# Side-chain changes in a nanobody directed at an archaeal HicB-like antitoxin

The starting design was a 124-residue nanobody whose three binding loops lay across a helix and the neighbouring strands of its target, an archaeal HicB-like antitoxin domain-containing protein, possibly represented here by a single domain. All structures were predicted, and every effect was computed by comparing modelled interfaces, not measured.

Target sequence: MNIEMENQLSCNVSIITEKIDDKLVYLARCEELGISDFGDTIEEALKHLKTSLNLLIKYDSSKAEPLKKMQPLFTTRLFL

Starting nanobody: QVQLVESGGGLVQAGGSLRLSCAASERIFRLGSMGWFRQAPGKEREFVAAIHLSVDITDYADSVKGRFTISRDNNKNTISLQMNSLKPEDTAVYYCAAGPPSENLRPAEEYDHWGQGTQVTVSS

Co-folded model of the target and the binder:
């Protein structure tokens, strides 16, 4: 039995902290699809985002296409 | 400390319509999933409809599909349930629920927050 190659899906994720009702929360956004979810920790926010993305792809498999690329996203801050 | 508030229940004749609303705090609305369950006297709580807020995917119990429509208003942090073609079998206390994203929105165990419920009575 030879090892089979599988397409691995991935996305670039931005993490932002927010304060809601005096509690710190983390927003995780899939940059390729514009889908966001929240958590009380970064790990939780990523777990929730992964759950949402898996559901979206199940409903519409075409949404997986942008997630097949391993193209990194670079970000910085520009001071004005 | 009630973080979800249902409204819009009442008495209606069979074939009529009602619209339920559920107001949530911003934190609860951002959890990711919200839905409606109902419980008739002597019966188990049952799934009615839900929406996965981040990806805007809805699910409906077979018994209400085509008659009920779940919707959301992000400006007011609310979801609503438009109930058309009501039947006496729809008589129940309707509960709003909220929880994190889930691949299956139907089990009540996926929801961490619940409203107090609103009575819907459909007379024949």
């Amino acid at each position: 039995m030879n090892i089979e190659m599988e397409n691995q899906l991935s996305c670039n994720v931005s993490i932002i902290t927010e304060k809601i009702d005096d509690k710190l929360v983390y927003l995780a956004r899939c940059e390729e699809l514009g889908i966001s979810d929240f958590g009380d920790t970064i790990e939780e926010a990523l777990k929730h985002l992964k759950t949402s993305l898996n559901l979206l792809i199940k409903y519409d498999s075409s949404k997986a296409e942008p997630l097949k690329k391993m193209q990194p996203l670079f970000t910085t801050r520009l001071f004005l | 400390q009630v973080q979800l508030v249902e409204s819009g229940g009442g008495l209606v004749q069979a074939g009529g319509s009602l619209r339920l609303s559920c107001a949530a705090s911003e934190r609860i609305f951002r959890l990711g999933s919200m839905g409606w369950f109902r419980q008739a006297p002597g019966k188990e709580r049952e799934f009615v409809a839900a929406i996965h807020l981040s990806v805007d995917i809805t699910d409906y119990a077979d018994s209400v599909k085509g008659r009920f429509t779940i919707s959301r208003d992000n400006n007011k942090n609310t979801i609503s349930l438009q109930m058309n073609s009501l039947k006496p079998e729809d008589t129940a206390v309707y509960y709003c629920a909220a929880g994190p994203p889930s691949e299956n929105l139907r089990p009540a165990e996926e929801y961490d927050h619940w409203g107090q419920g609103t009575q819907v009575t459909v007379s024949s």

Residues are numbered sequentially along each chain, not by an antibody scheme. In CDR1, binder E26, R27 and R30 rested on target I20, with R30 also reaching F38 and forming a salt bridge to E18. In CDR2, binder H52 and S54 hydrogen-bonded to target S52, and S54 also to D37, while binder V55 and I57 covered a hydrophobic patch of target I35, L55, L56 and Y59. CDR3 met the target helix at H48 and T51 through binder P100 and P101.

Each variant was built from, and compared with, the best design so far, called the parent.

## H52Y and P107L

Binder H52 had hydrogen-bonded to target S52 and packed against S52 and L55, whereas P107 had no consistent contact. With tyrosine and leucine in their places, the variant was predicted to bind better and became the parent. Y52 kept only the packing on target L55, and L107 stayed clear of the target. The contacts did not explain the gain, and neither change could be credited alone.

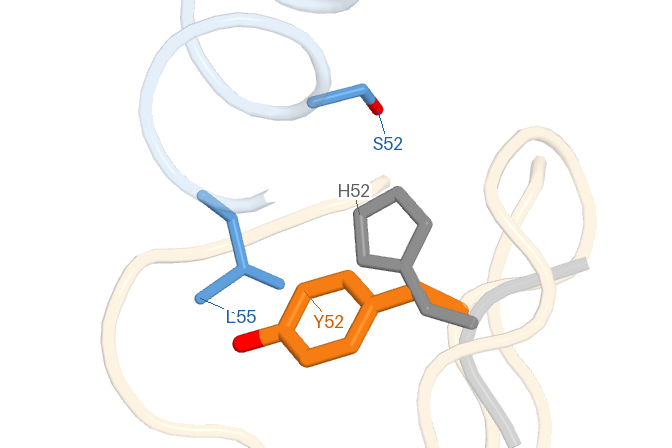
H52Y beside target S52 and L55, with the old side chain in gray, the new one in orange and target residues in blue. The close-ups each come from a single predicted structure, whose polar contacts are dashed; only those that persist from model to model count as bonds in the text.

## P100M

Binder P100, which lay against target H48, was changed to methionine. Predicted binding was far worse, and proline was retained. M100 still touched H48, so the loss may reflect loop shape: proline restricts the backbone in a way that flexible methionine cannot.

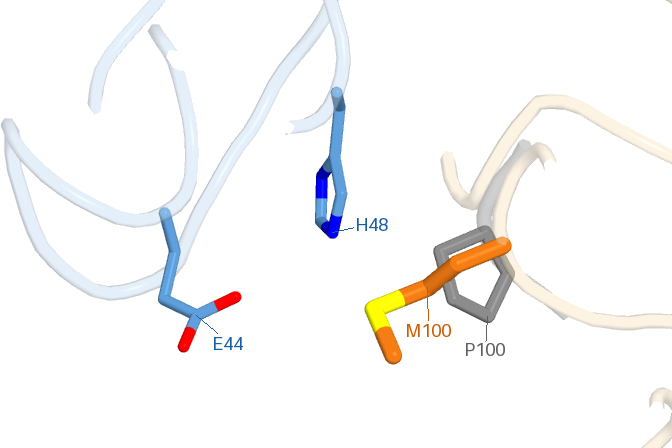
P100M with target E44 and H48.

## R30H and A108E

In the parent, binder R30 paired with target E18 and packed on F38, while A108 made no lasting contact. Changing them to histidine and glutamate was expected to help, and both changes were carried forward. H30 gave up the salt bridge but lay against target I20 and F38, and E108 found no steady partner. Binder R27 gained packing and a backbone hydrogen bond with target D21, although E26 also came near that like charge. A compact ring may have seated CDR1 better on this hydrophobic surface, but R30H was not tested alone.

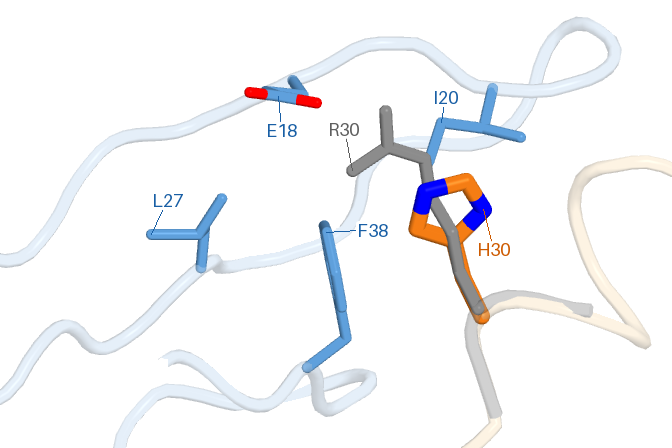
R30H among target E18, I20, L27 and F38.

## Y52N

Binder Y52, which packed on target L55, was replaced by asparagine. This variant was predicted to bind better and took over as parent. N52 kept the packing and restored a hydrogen bond to target S52. Binder S54 exchanged its bond to S52 for one to the backbone of target S36, and binder L105 settled on target L55, while R27 lost its packing on D21. The small amide probably satisfied the serine while leaving room for neighbouring residues to fit closely.

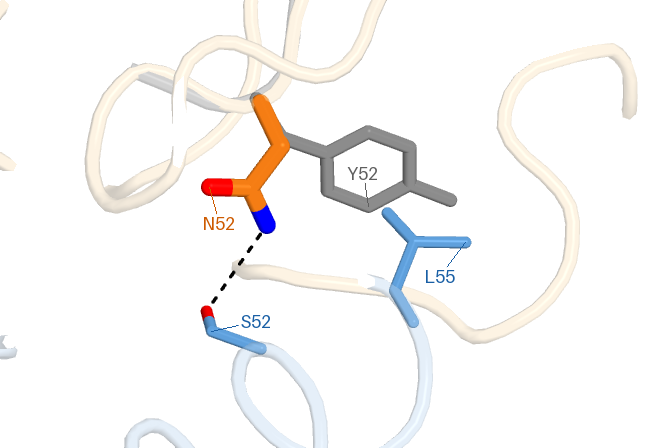
Y52N next to target S52 and L55.

## N52F and V55S

Phenylalanine replaced binder N52, the partner of target S52 and L55, and serine replaced V55, which nestled against target I35, S52 and L56. The pair was expected to hurt greatly and was discarded. F52 retained packing on target L55 but could not hydrogen-bond, and S55 only grazed L56. Binder S54 lost its bonds to target S36 and D37, and I57 left target L55. Losing polar and hydrophobic contacts together apparently loosened CDR2.

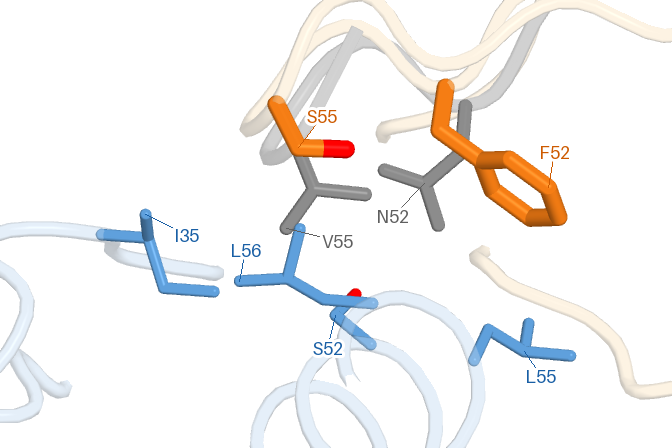
N52F and V55S with target I35, S52, L55 and L56.

## P101D and E103F

Binder P101, seated on target H48 and T51, became aspartate, and E103, which skimmed target T51, L55 and K58, became phenylalanine. The variant was predicted to bind far worse and was dropped. It could not be placed reliably on the target, so no new contacts could be read. Trading a rigid ring for a charge at a packed site was a plausible cause, though E103F may have contributed.

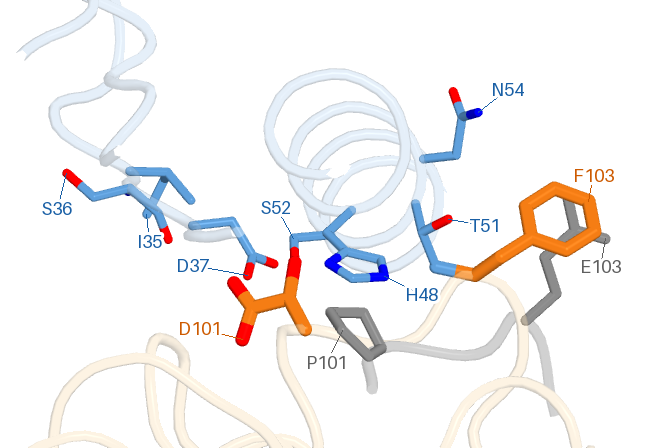
P101D and E103F with target residues including D37, H48, T51 and S52.

## H30R and V55L

Binder H30, lying on target I20 and F38, reverted to arginine, while V55, against target I35, S52 and L56, was enlarged to leucine. Predicted binding was worse, and the parent stood. R30 regained the E18 salt bridge and kept the packing, and the new leucine additionally reached target L55, but binder R27 lost its backbone bond to D21. The added contacts evidently did not amount to a better fit.

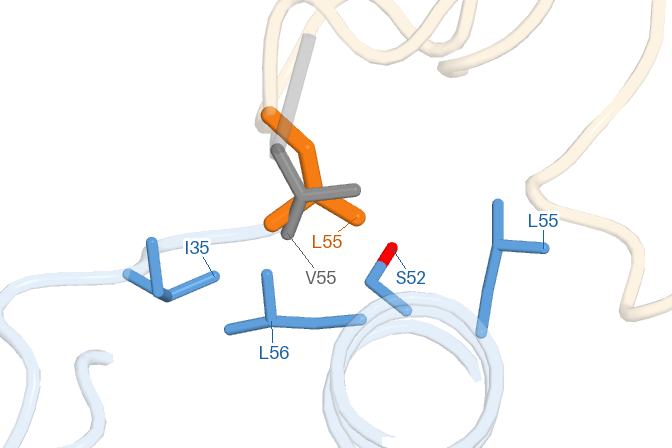
V55L amid target I35, S52, L55 and L56.

## L31E and S102D

Binder L31 had brushed target H48, and S102 had brushed target T51 and L55. Making both acidic was expected to hurt, so neither change was kept. E31 lightly touched target V25 and F38, D102 stayed near T51 and L55, and binder R27 gained packing on I20. Charges beside largely nonpolar groups may have shed water without finding a compensating partner.

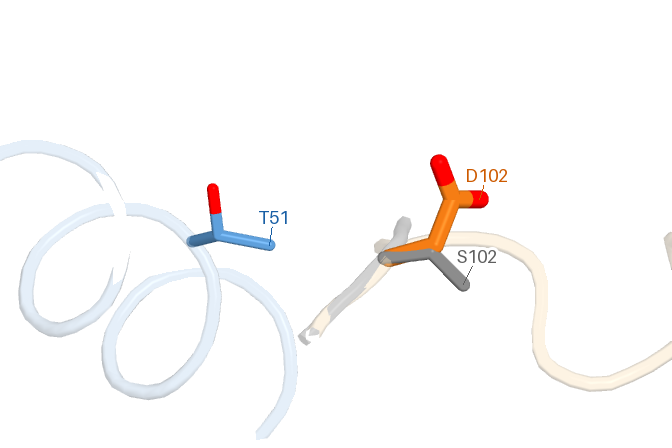
S102D near target T51.

## S54E and L105Y

Glutamate replaced binder S54, which hydrogen-bonded to target D37 and the S36 backbone, and tyrosine replaced L105, which rested on target L55. The variant was predicted to bind worse and was set aside. E54 lost the hydrogen bonds and pressed against the like-charged D37, Y105 scarcely reached target L55, and binder I57 came off L56. Charge repulsion and weaker packing could each have contributed.

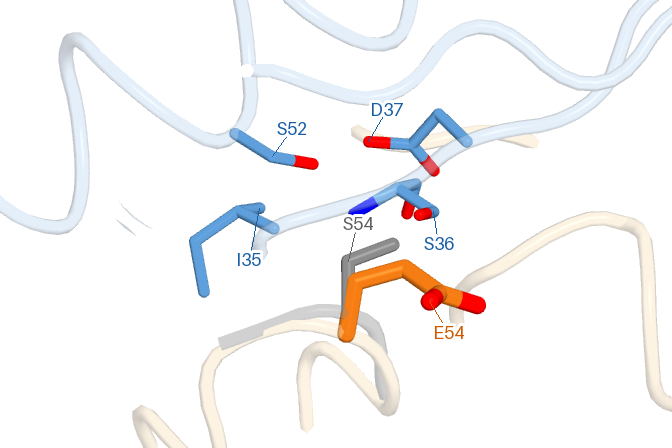
S54E with target I35, S36, D37 and S52.

## E26S and L31F

Binder E26, packed on target I20 near the acidic D21, was changed to serine, and L31, at the edge of target H48, to phenylalanine. Together they were expected to hurt and were not adopted. S26 made only a glancing contact with D21, F31 made no steady one, and binder R27 lost both its backbone bond to D21 and a salt bridge to target D40. Any relief of repulsion seemed outweighed by poorer anchoring of CDR1.

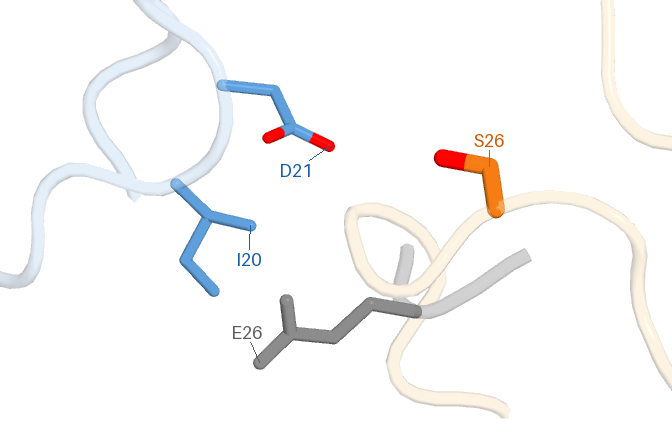
E26S beside target I20 and D21.

## R27K and I57T

Binder R27 bonded to target D21 and D40, near the like-charged K23, and I57 covered target L55, L56 and Y59. With lysine and threonine substituted, the variant was predicted to bind worse, leaving the parent in place. K27 merely grazed D21, T57 lost L56, and binder E26 slipped off I20. New packing by binder F29 on target I20 and F38, and by binder D59 on target Y59, did not compensate. Keeping a positive charge at one position and a branched shape at the other was apparently insufficient.

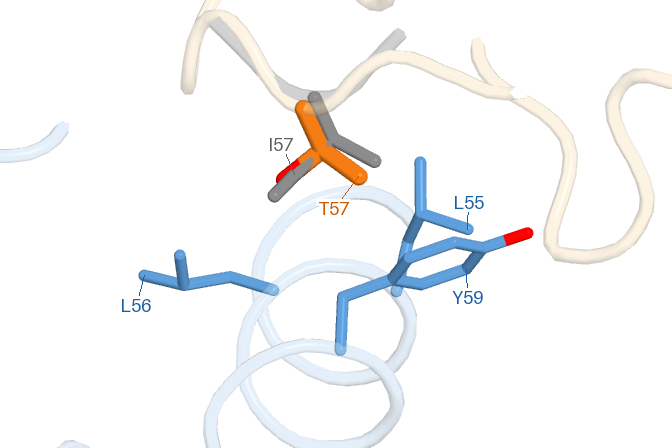
I57T against target L55, L56 and Y59.

## V55A and P101A

Alanine replaced both binder V55, which contacted target I35, S52 and L56, and P101, which contacted target H48 and T51. This was expected to hurt severely, and the variant was abandoned. A55 reached only L56, while A101 kept the proline's partners. An underfilled hydrophobic site, a more flexible CDR3, or both could account for the loss.

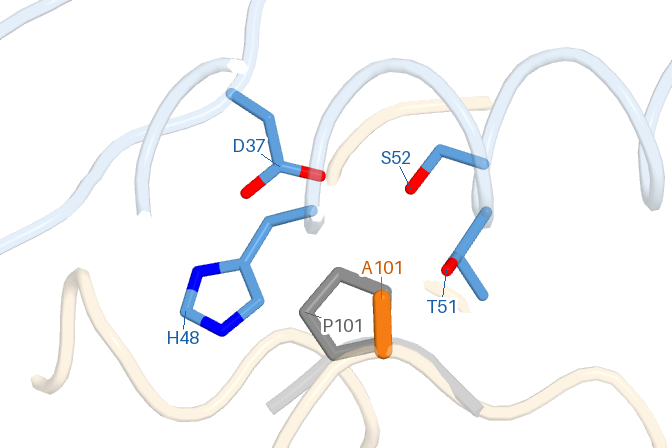
P101A with target D37, H48, T51 and S52.

## N52H and V55L

Binder N52, touching target S52 and L55, became histidine, and V55, touching target I35, S52 and L56, became leucine. The variant was predicted to bind far worse and was not kept. Both new residues preserved those contacts, and binder E103 gained a backbone hydrogen bond with target K58. However, binder S54 lost its bonds to S36 and D37, and E26 left I20, suggesting that the added bulk displaced the loops.

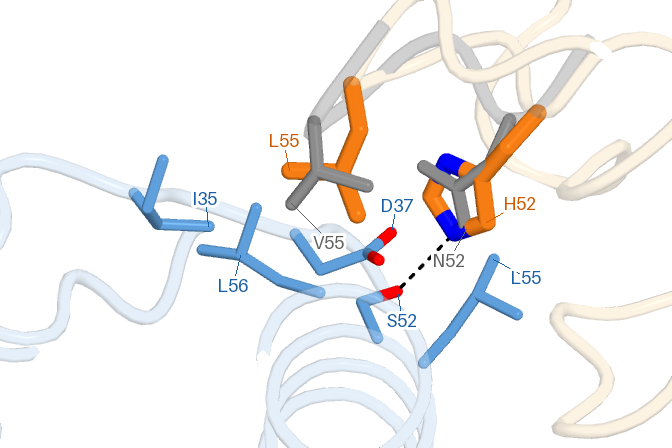
N52H and V55L with target I35, D37, S52, L55 and L56.

## D59V

Binder D59, only just in reach of target Y59, was changed to valine. Predicted binding was about the same, and the parent was retained. V59 packed on the tyrosine, but this contact was perhaps too peripheral to matter.

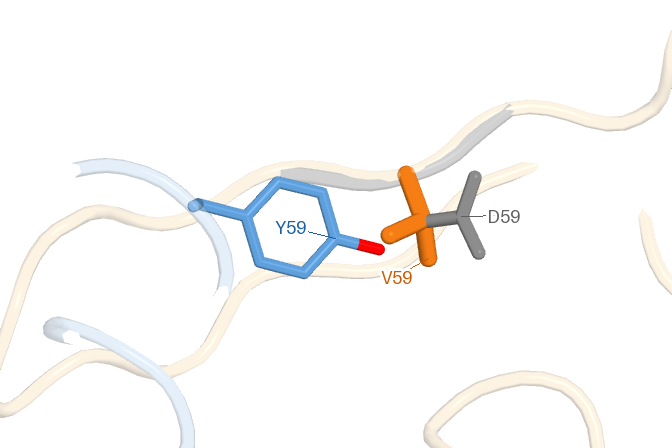
D59V beside target Y59.

## N52H and S102T

Histidine again replaced binder N52, the partner of target S52 and L55, now with threonine in place of S102, which skimmed target T51 and L55. The combination was expected to hurt greatly and was discarded. H52 still bonded to target S52, and T102 remained marginal. Binder S54 switched from the S36 backbone back to S52, and L105 lost target L55, undoing gains that had accompanied asparagine. This implicated the histidine, without isolating it.

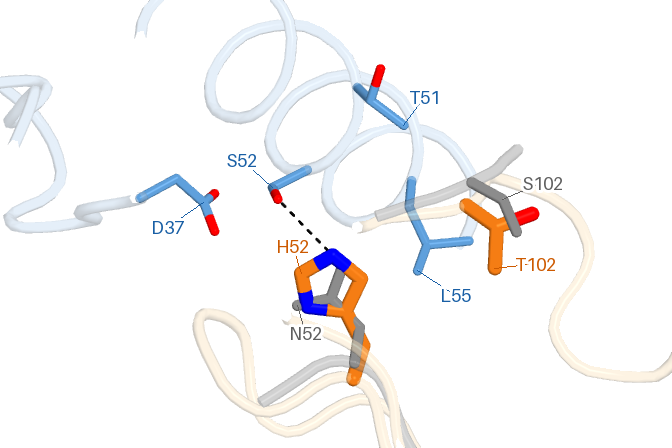
N52H and S102T with target D37, T51, S52 and L55.

## V55L

Binder V55, set against target I35, S52 and L56, was changed to leucine alone. The variant was predicted to bind worse, so valine stayed. Leucine kept these contacts and added target L55, suggesting that the site favored valine's compact shape over greater reach. This change could by itself account for the loss seen with H30R, whereas the larger loss with N52H pointed to an additional cost of histidine.

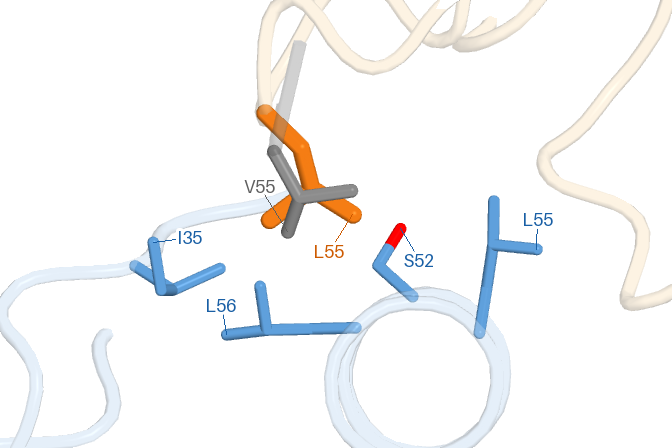
V55L with target I35, S52, L55 and L56.

## G32L and S54W

Binder G32, in slight contact with target D37, became leucine, and S54, bonded to target S36 and D37, became tryptophan. Predicted binding was far worse, and neither change was kept. No dependable binding orientation emerged. Two bulky side chains probably could not fit where small residues had approached the target strand.

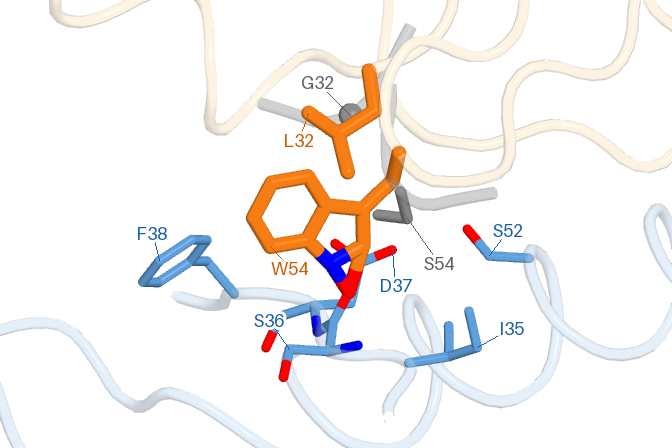
G32L and S54W with target I35, S36, D37, F38 and S52.

## The resulting design and what the target favored

The best design arose from the Y52N variant and differed from the start by R30H, H52N, P107L and A108E. It had a confidently modelled interface and was predicted to bind far better than the starting nanobody.

Final sequence: QVQLVESGGGLVQAGGSLRLSCAASERIFHLGSMGWFRQAPGKEREFVAAINLSVDITDYADSVKGRFTISRDNNKNTISLQMNSLKPEDTAVYYCAAGPPSENLRLEEEYDHWGQGTQVTVSS

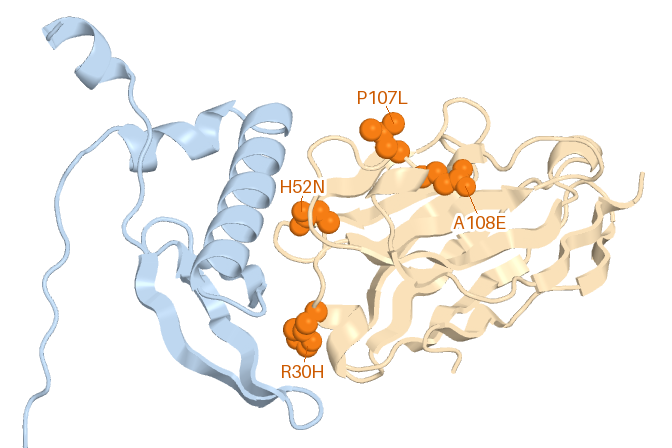
The whole final complex, with the target in pale blue, the binder in pale orange and side chains that differ from the start as orange spheres.

The predictions favored a compact CDR2 combining hydrogen bonds with hydrophobic packing. Binder position 52 did best with a small amide facing target S52, and position 54 with a small hydroxyl bonding to D37 and the S36 backbone. Valine at binder 55 and isoleucine at 57 suited the patch of target I35, L55, L56 and Y59. In CDR3, the predictions favored prolines at 100 and 101 against target H48 and T51, with leucine at 105 on target L55. In CDR1, they favored E26 and H30 over the I20 and F38 surface, and arginine at 27 engaging target D21 and D40. Binder L107 and E108 had no steady contacts and no demonstrated role.

The changes to avoid, on these predictions, were rings at binder 52, a larger or smaller residue at 55, acid or bulk near target D37, unpartnered charges beside nonpolar surface, and loss of either proline. Much of this evidence came from paired changes, and it was most direct for asparagine at 52, valine at 55 and proline at 100.